The target is acyl carrier protein from a Rhodospirillaceae bacterium.

Target sequence: MMNTVGAILHDVLKIPKAEISLDLSINSIQEWDSLAHLELMMYLEEAYSLVIDEDSIIECGSAAGLCEKLNLPL

Starting minibinder: DKRYEKIFRIIYRLFNRGRYRLVAIFMRAILENLEDIDEDDKDELWWFIENVEEEEDEDKIEEYIKKFAEKILKKLEQ

Predicted starting complex, target first:
Amino acid sequence: MMNTVGAILHDVLKIPKAEISLDLSINSIQEWDSLAHLELMMYLEEAYSLVIDEDSIIECGSAAGLCEKLNLPL
Amino acid sequence: DKRYEKIFRIIYRLFNRGRYRLVAIFMRAILENLEDIDEDDKDELWWFIENVEEEEDEDKIEEYIKKFAEKILKKLEQ
Repeated sequence: MMNTVGAILHDVLKIPKAEISLDLSINSIQEWDSLAHLELMMYLEEAYSLVIDEDSIIECGSAAGLCEKLNLPL
Repeated sequence: DKRYEKIFRIIYRLFNRGRYRLVAIFMRAILENLEDIDEDDKDELWWFIENVEEEEDEDKIEEYIKKFAEKILKKLEQ
């Protein structure tokens, strides 16, 4: 289990640790495109029991949103 | 492309779990991410997505997913 949003983004999406910040969002970096976001959402459903719907897909589209939705630090 | 293969494996897993609305959401994201697609192909891909959302027959849903996947993979080979 990955216990920070940064670890999730690095391990699931292969985003370099140096690029991880609260300002990071879908389409702001090449590694986080629409397809990568789907992979992220499936991981979150499995690992964190996230309910996937159109709202959660949008809310989880930023590092800050992930921190809030999952109640995890960056 | 390995990314698309991975995403289609996920879509088929969602289908096998009966999660058809998620299947349609994932198919939409694929269509949104395609480059250099003409309007006729785009309309056909949308038609498959709409049918997955509205169809009740599991065999027909699977057929729409397979046809969608075939068209995407054929497009990527060109």

Every structure and binding outcome here comes from computation, not experiment.

## Mutant 1: p.Ile49Thr

The binder's Ile49, in helix 3, has no steady contact with the target. With threonine there, predicted binding is essentially unchanged, and the starting design remains the incumbent, the best so far. Threonine finds no partner either, which probably explains the tolerance.

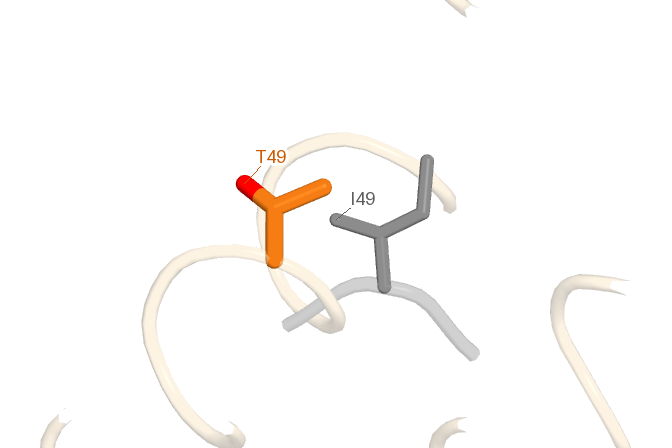
Close-up of p.Ile49Thr, with the old side chain gray and the new one orange; target residues, blue in close-ups, are too distant to appear. Throughout, dashed lines are the polar contacts of just the one model drawn; a bond that most other predictions lack is treated as absent in the text.

## Mutant 2: p.Phe26Leu

Phe26, in binder helix 2, rests against target Leu38 and Met42. Leucine greatly reduces predicted binding. The mutant cannot be placed reliably on the target, suggesting that this hydrophobic patch needs more than a smaller aliphatic side chain offers.

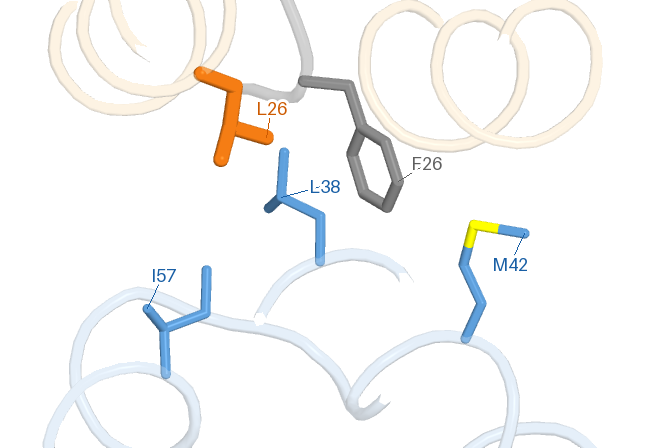
The p.Phe26Leu edit with target Leu38, Met42 and Ile57.

## Mutant 3: p.Asn33Val + p.Glu70Ala

Asn33, in binder helix 2, touches target Leu35, while Glu70, in binder helix 4, has no steady target contact. Predicted binding is improved, and both edits enter the incumbent. Val33 meets target Asp33 and Leu35, whereas Ala70 stays out of the interface. Binder Ile25, Ala29 and Ile30 gain contacts with target Leu38, Ser34 and Leu35, respectively. A nonpolar valine plausibly seats helix 2 better against target Leu35, but neither edit is tested alone.

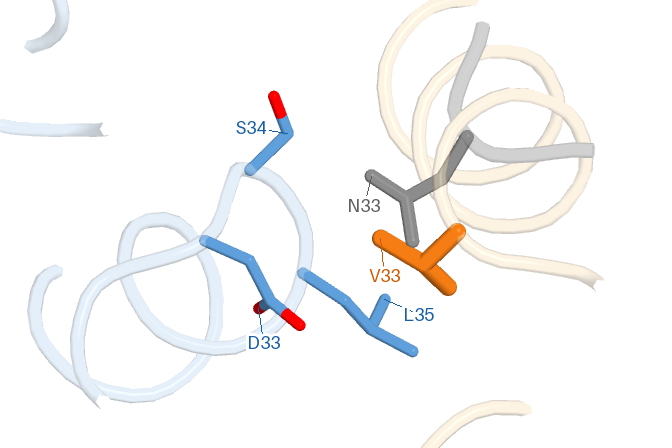
The p.Asn33Val edit with target Asp33, Ser34 and Leu35.

## Mutant 4: p.Ile7Phe

In binder helix 1, Ile7 lies against target Leu35 and Glu39. Phenylalanine reduces predicted binding. The ring keeps both partners and adds target Leu38, which binder Ile25 loses, so the extra bulk may compete with helix 2.

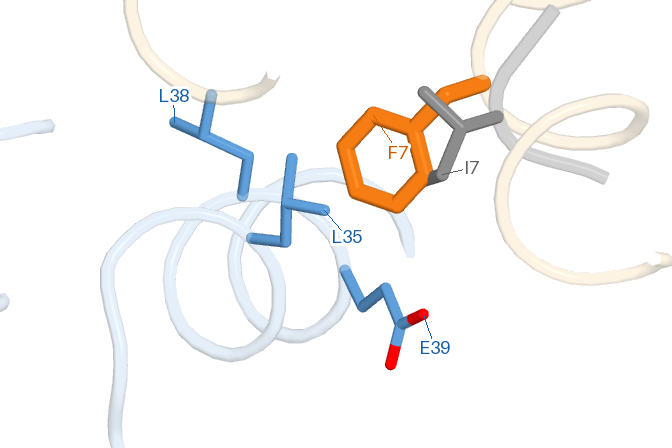
The p.Ile7Phe edit with target Leu35, Leu38 and Glu39.

## Mutant 5: p.Ala29Gln

Ala29, in binder helix 2, sits against target Ser34 and Leu35. Predicted binding is sharply reduced with glutamine. It touches target Leu38 instead, and binder Arg21, Ile25 and Ile30 lose contacts, although binder Arg13 gains a salt bridge to target Glu46. A long polar side chain probably fits poorly where a methyl group allows close approach.

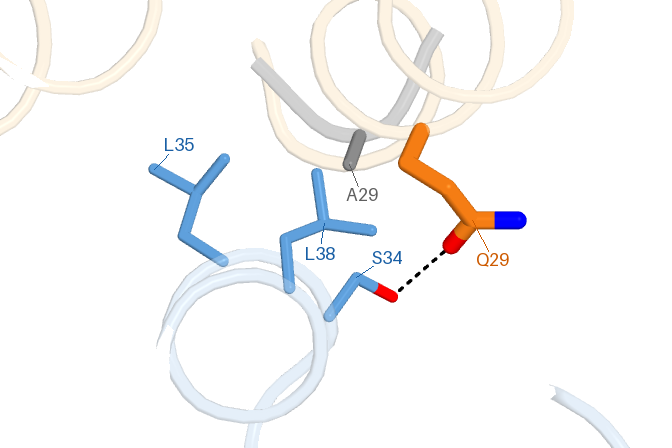
The p.Ala29Gln edit with target Ser34, Leu35 and Leu38.

## Mutant 6: p.Phe26Val

Valine replaces the binder ring that spans target Leu38 and Met42. The result is a large reduction in predicted binding. Val26 retains only Leu38, and binder Lys6 and Ile7 lose target Glu39. Valine seems too short to cover the patch, even with binder Arg13 now touching target Met42.

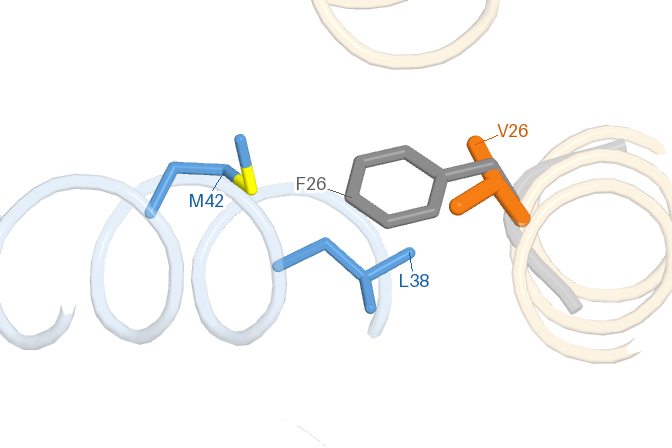
The p.Phe26Val edit with target Leu38 and Met42.

## Mutant 7: p.Glu32Tyr

Glu32, in binder helix 2, hydrogen-bonds to target Ser34. Tyrosine leaves predicted binding greatly reduced. It only grazes target Asn27 and Ser34, while binder Ile7, Ile25 and Ile30 lose contacts. The carboxylate's hydrogen bond may help hold the helix in position.

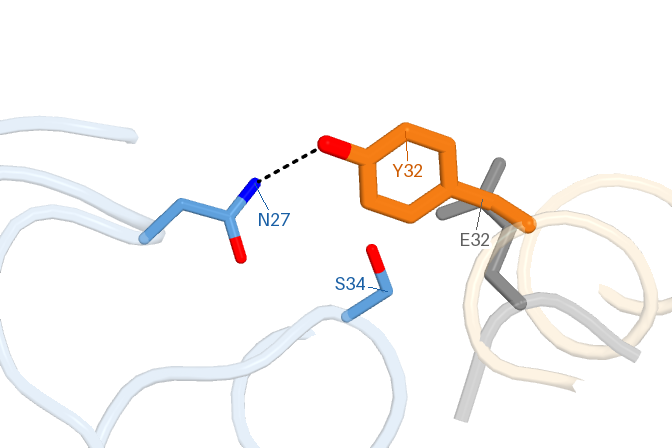
The p.Glu32Tyr edit with target Asn27 and Ser34.

## Mutant 8: p.Arg21Asn + p.Ala29Tyr

In binder helix 2, Arg21 forms a salt bridge with target Glu54, and Ala29 touches target Ser34 and Leu35. Together the edits reduce predicted binding. Asn21 has no steady partner, Tyr29 meets target Ser34 and Leu38, and binder Ile25 loses that leucine. The missing charge, the added bulk or both could be responsible.

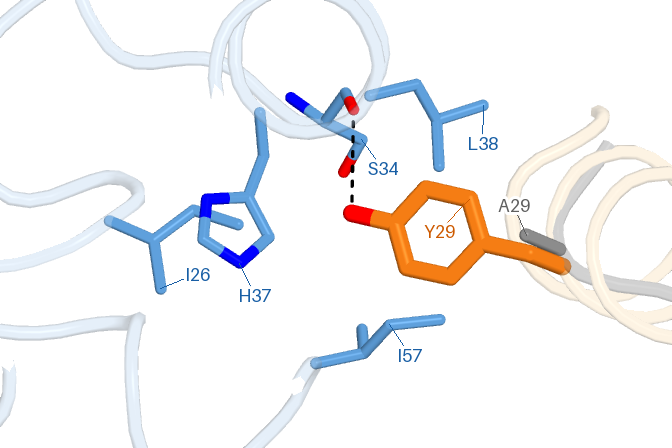
The p.Ala29Tyr edit, with the old binder overlaid on the new pose, near target Ile26, Ser34, His37, Leu38 and Ile57.

## Mutant 9: p.Arg19Lys + p.Val33His

Arg19, in a binder loop, hydrogen-bonds to the backbone of target Ile52, and binder Val33 touches target Asp33 and Leu35. Predicted binding is much reduced. Lys19 makes no steady contact, His33 keeps valine's partners, and binder Lys6 and Ile7 lose target Glu39. Lysine may lack arginine's hydrogen-bonding reach, or histidine may fit less well; the effects are not separated.

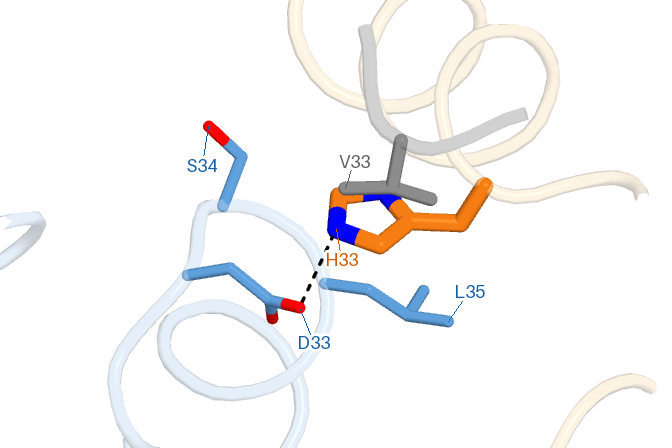
The p.Val33His edit with target Asp33, Ser34 and Leu35.

## Mutant 10: p.Phe26Tyr

This edit adds a hydroxyl to the binder ring lying on target Leu38 and Met42. Predicted binding is reduced, though less than with leucine or valine. Tyr26 touches target Leu38 and hydrogen-bonds to its backbone, but loses Met42. The patch appears to prefer a ring that is entirely nonpolar.

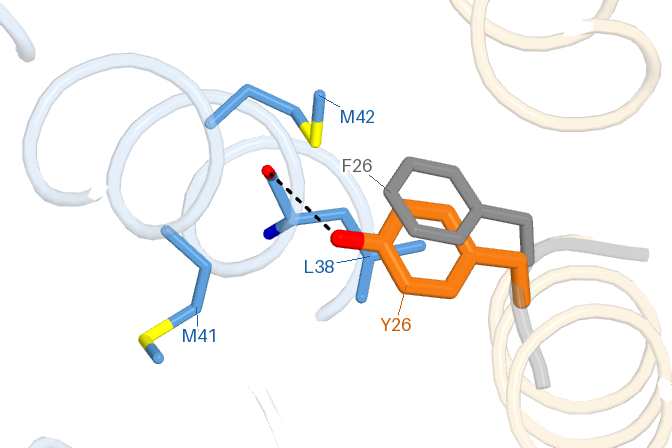
The p.Phe26Tyr edit with target Leu38, Met41 and Met42.

## Mutant 11: p.Arg3Tyr

Arg3, in binder helix 1, forms salt bridges with target Asp33 and Glu39 and leans on Leu35. Substituting tyrosine severely reduces predicted binding. No dependable pose emerges, probably because a neutral ring cannot replace those charge pairs.

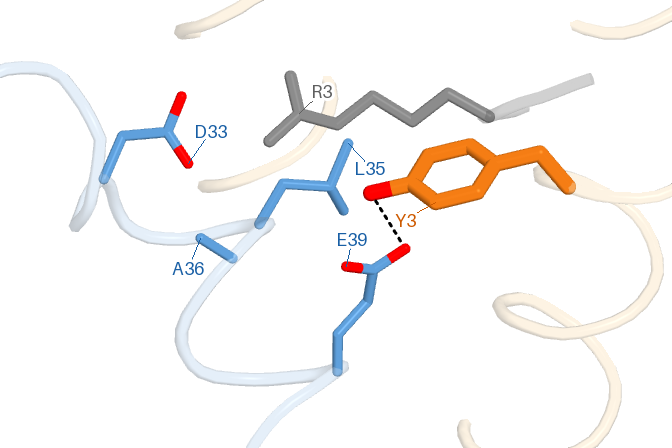
The p.Arg3Tyr edit with target Asp33, Leu35, Ala36 and Glu39.

## Mutant 12: p.Ala29Met

Methionine takes the place of the binder alanine beside target Ser34 and Leu35. Predicted binding is reduced. Met29 reaches target Ser34, His37 and Leu38, but binder Ile25 loses target Leu38 and binder Phe26 loses target Met42. As with glutamine and tyrosine, a larger residue seems to make contacts at its neighbors' expense.

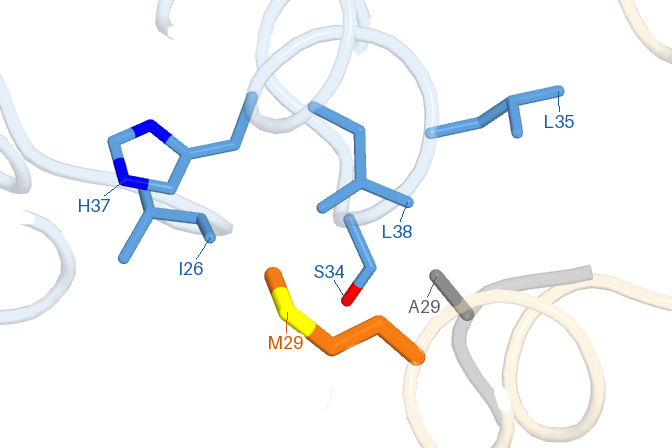
The p.Ala29Met edit with target Ile26, Ser34, Leu35, His37 and Leu38.

## Mutant 13: p.Leu22Ala

Leu22, in binder helix 2, contacts target Ile52. Trimming it to alanine greatly reduces predicted binding. Ala22 merely brushes target Asp53, Glu54 and Ile57, and the pose shifts. Binder Phe26 now reaches target Ile52 and Ile57, while binder Lys6 and Arg19 lose their polar links. Leucine's bulk probably helps set the binder's orientation.

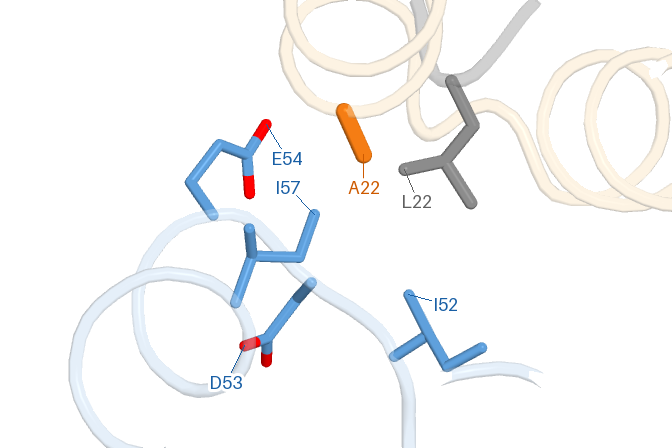
The p.Leu22Ala edit with target Ile52, Asp53, Glu54 and Ile57.

## Mutant 14: p.Arg19Lys + p.Leu22Ile

Binder Arg19 and Leu22 both engage target Ile52, by a backbone hydrogen bond and by packing, respectively. With both replaced, predicted binding is reduced. Lys19 again lacks a steady partner, Ile22 meets target Asp53, Glu54 and Ile57 instead, and binder Arg3 and Lys6 lose salt bridges. Either the lost hydrogen bond or isoleucine's different branching could unsettle the fit.

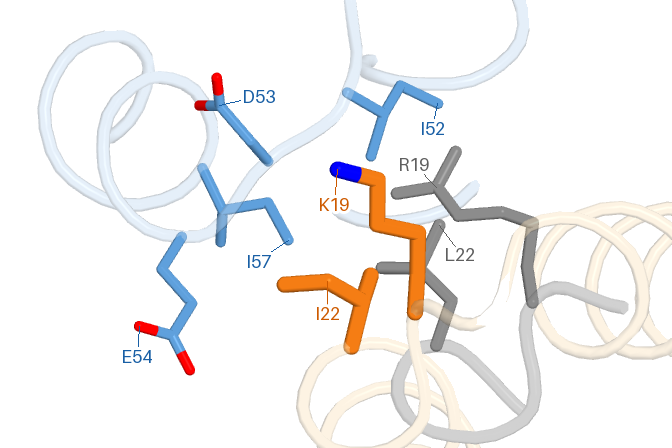
The p.Arg19Lys + p.Leu22Ile edits with target Ile52, Asp53, Glu54 and Ile57.

## Mutant 15: p.Lys75Val

Lys75, in binder helix 4, makes no steady target contact. Valine improves predicted binding and joins the incumbent. It too stays out of the interface. Binder Leu14 gains target Met42, and binder Arg19 trades its hydrogen bond for a salt bridge to target Glu45, while binder Arg3 and Arg17 lose bridges to target Glu39 and Glu45, respectively. The contacts do not explain how this edit helps.

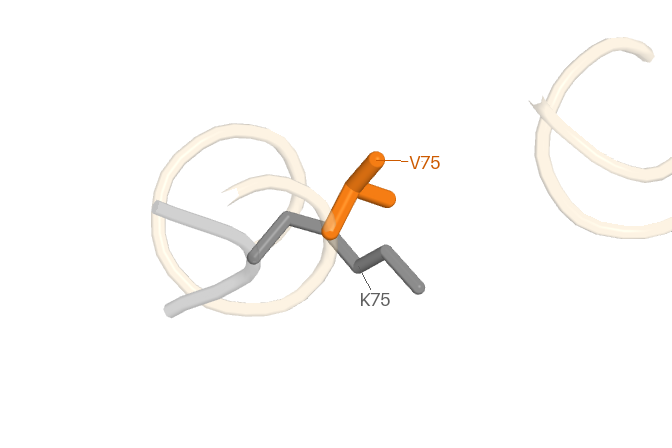
The p.Lys75Val edit, with no target residue near enough to draw.

## Mutant 16: p.Lys6Arg

Lys6, in binder helix 1, forms a salt bridge with target Glu39. Predicted binding is improved with arginine, making this mutant the incumbent. Arg6 keeps the bridge and also lies against the glutamate, so its broad guanidinium group probably adds contact while preserving the charge.

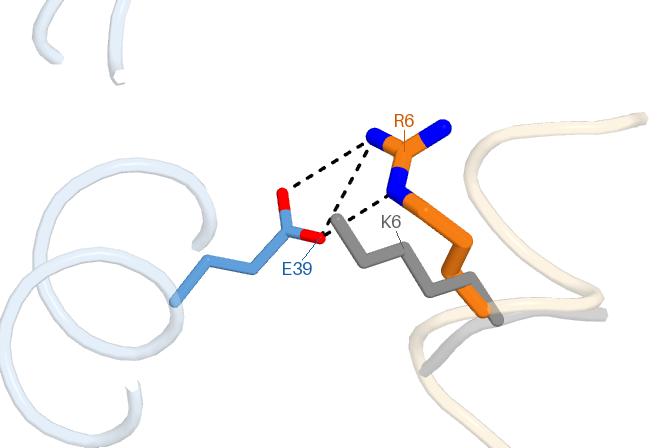
The p.Lys6Arg edit with target Glu39.

## Mutant 17: p.Glu32Lys + p.Val33Ile

Binder Glu32 hydrogen-bonds to target Ser34, and binder Val33 touches target Asp33 and Leu35. The pair of edits greatly reduces predicted binding. No reliable pose is found. Losing glutamate's hydrogen bond would fit the p.Glu32Tyr result, but the larger isoleucine may also contribute.

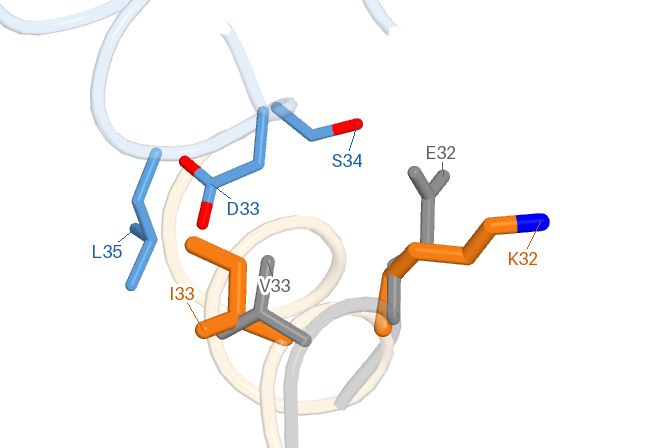
The p.Glu32Lys + p.Val33Ile mutant overlaid on the earlier design's pose, with target Asp33, Ser34 and Leu35.

## The resulting design

The best design is mutant 16, carrying p.Lys6Arg + p.Asn33Val + p.Glu70Ala + p.Lys75Val. Its predicted binding is greatly improved over the start, and its interface is modelled with confidence.

Final sequence: DKRYERIFRIIYRLFNRGRYRLVAIFMRAILEVLEDIDEDDKDELWWFIENVEEEEDEDKIEEYIKKFAAKILKVLEQ

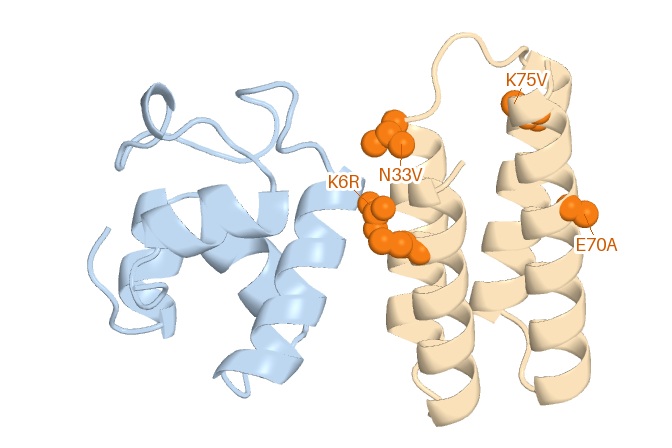
The whole final complex, with the target pale blue, the binder pale orange and side chains that differ from the start as orange spheres.

## What this target wants

The predictions favor two binder helices covering target Leu35, Leu38 and Met42 with largely nonpolar side chains: Tyr4, Ile7, Ile10 and Leu14 from helix 1, and Ile25, Phe26, Ala29, Ile30 and Val33 from helix 2. Among the binder residues compared, phenylalanine does best at 26, alanine at 29, isoleucine at 7 and leucine at 22, facing target Ile52. Support for valine at 33 comes only from paired edits.

Around this core, the predictions favor binder arginines at 3, 6 and 19, facing target Asp33, Glu39 and Glu45, though position 19 is never edited alone. They also favor a binder glutamate at 32 to hydrogen-bond with target Ser34. In the binder, they argue against adding bulk at 7 or 29, shrinking 22 or 26, adding a hydroxyl to the ring at 26, and giving up the charged side chains at 3 or 32.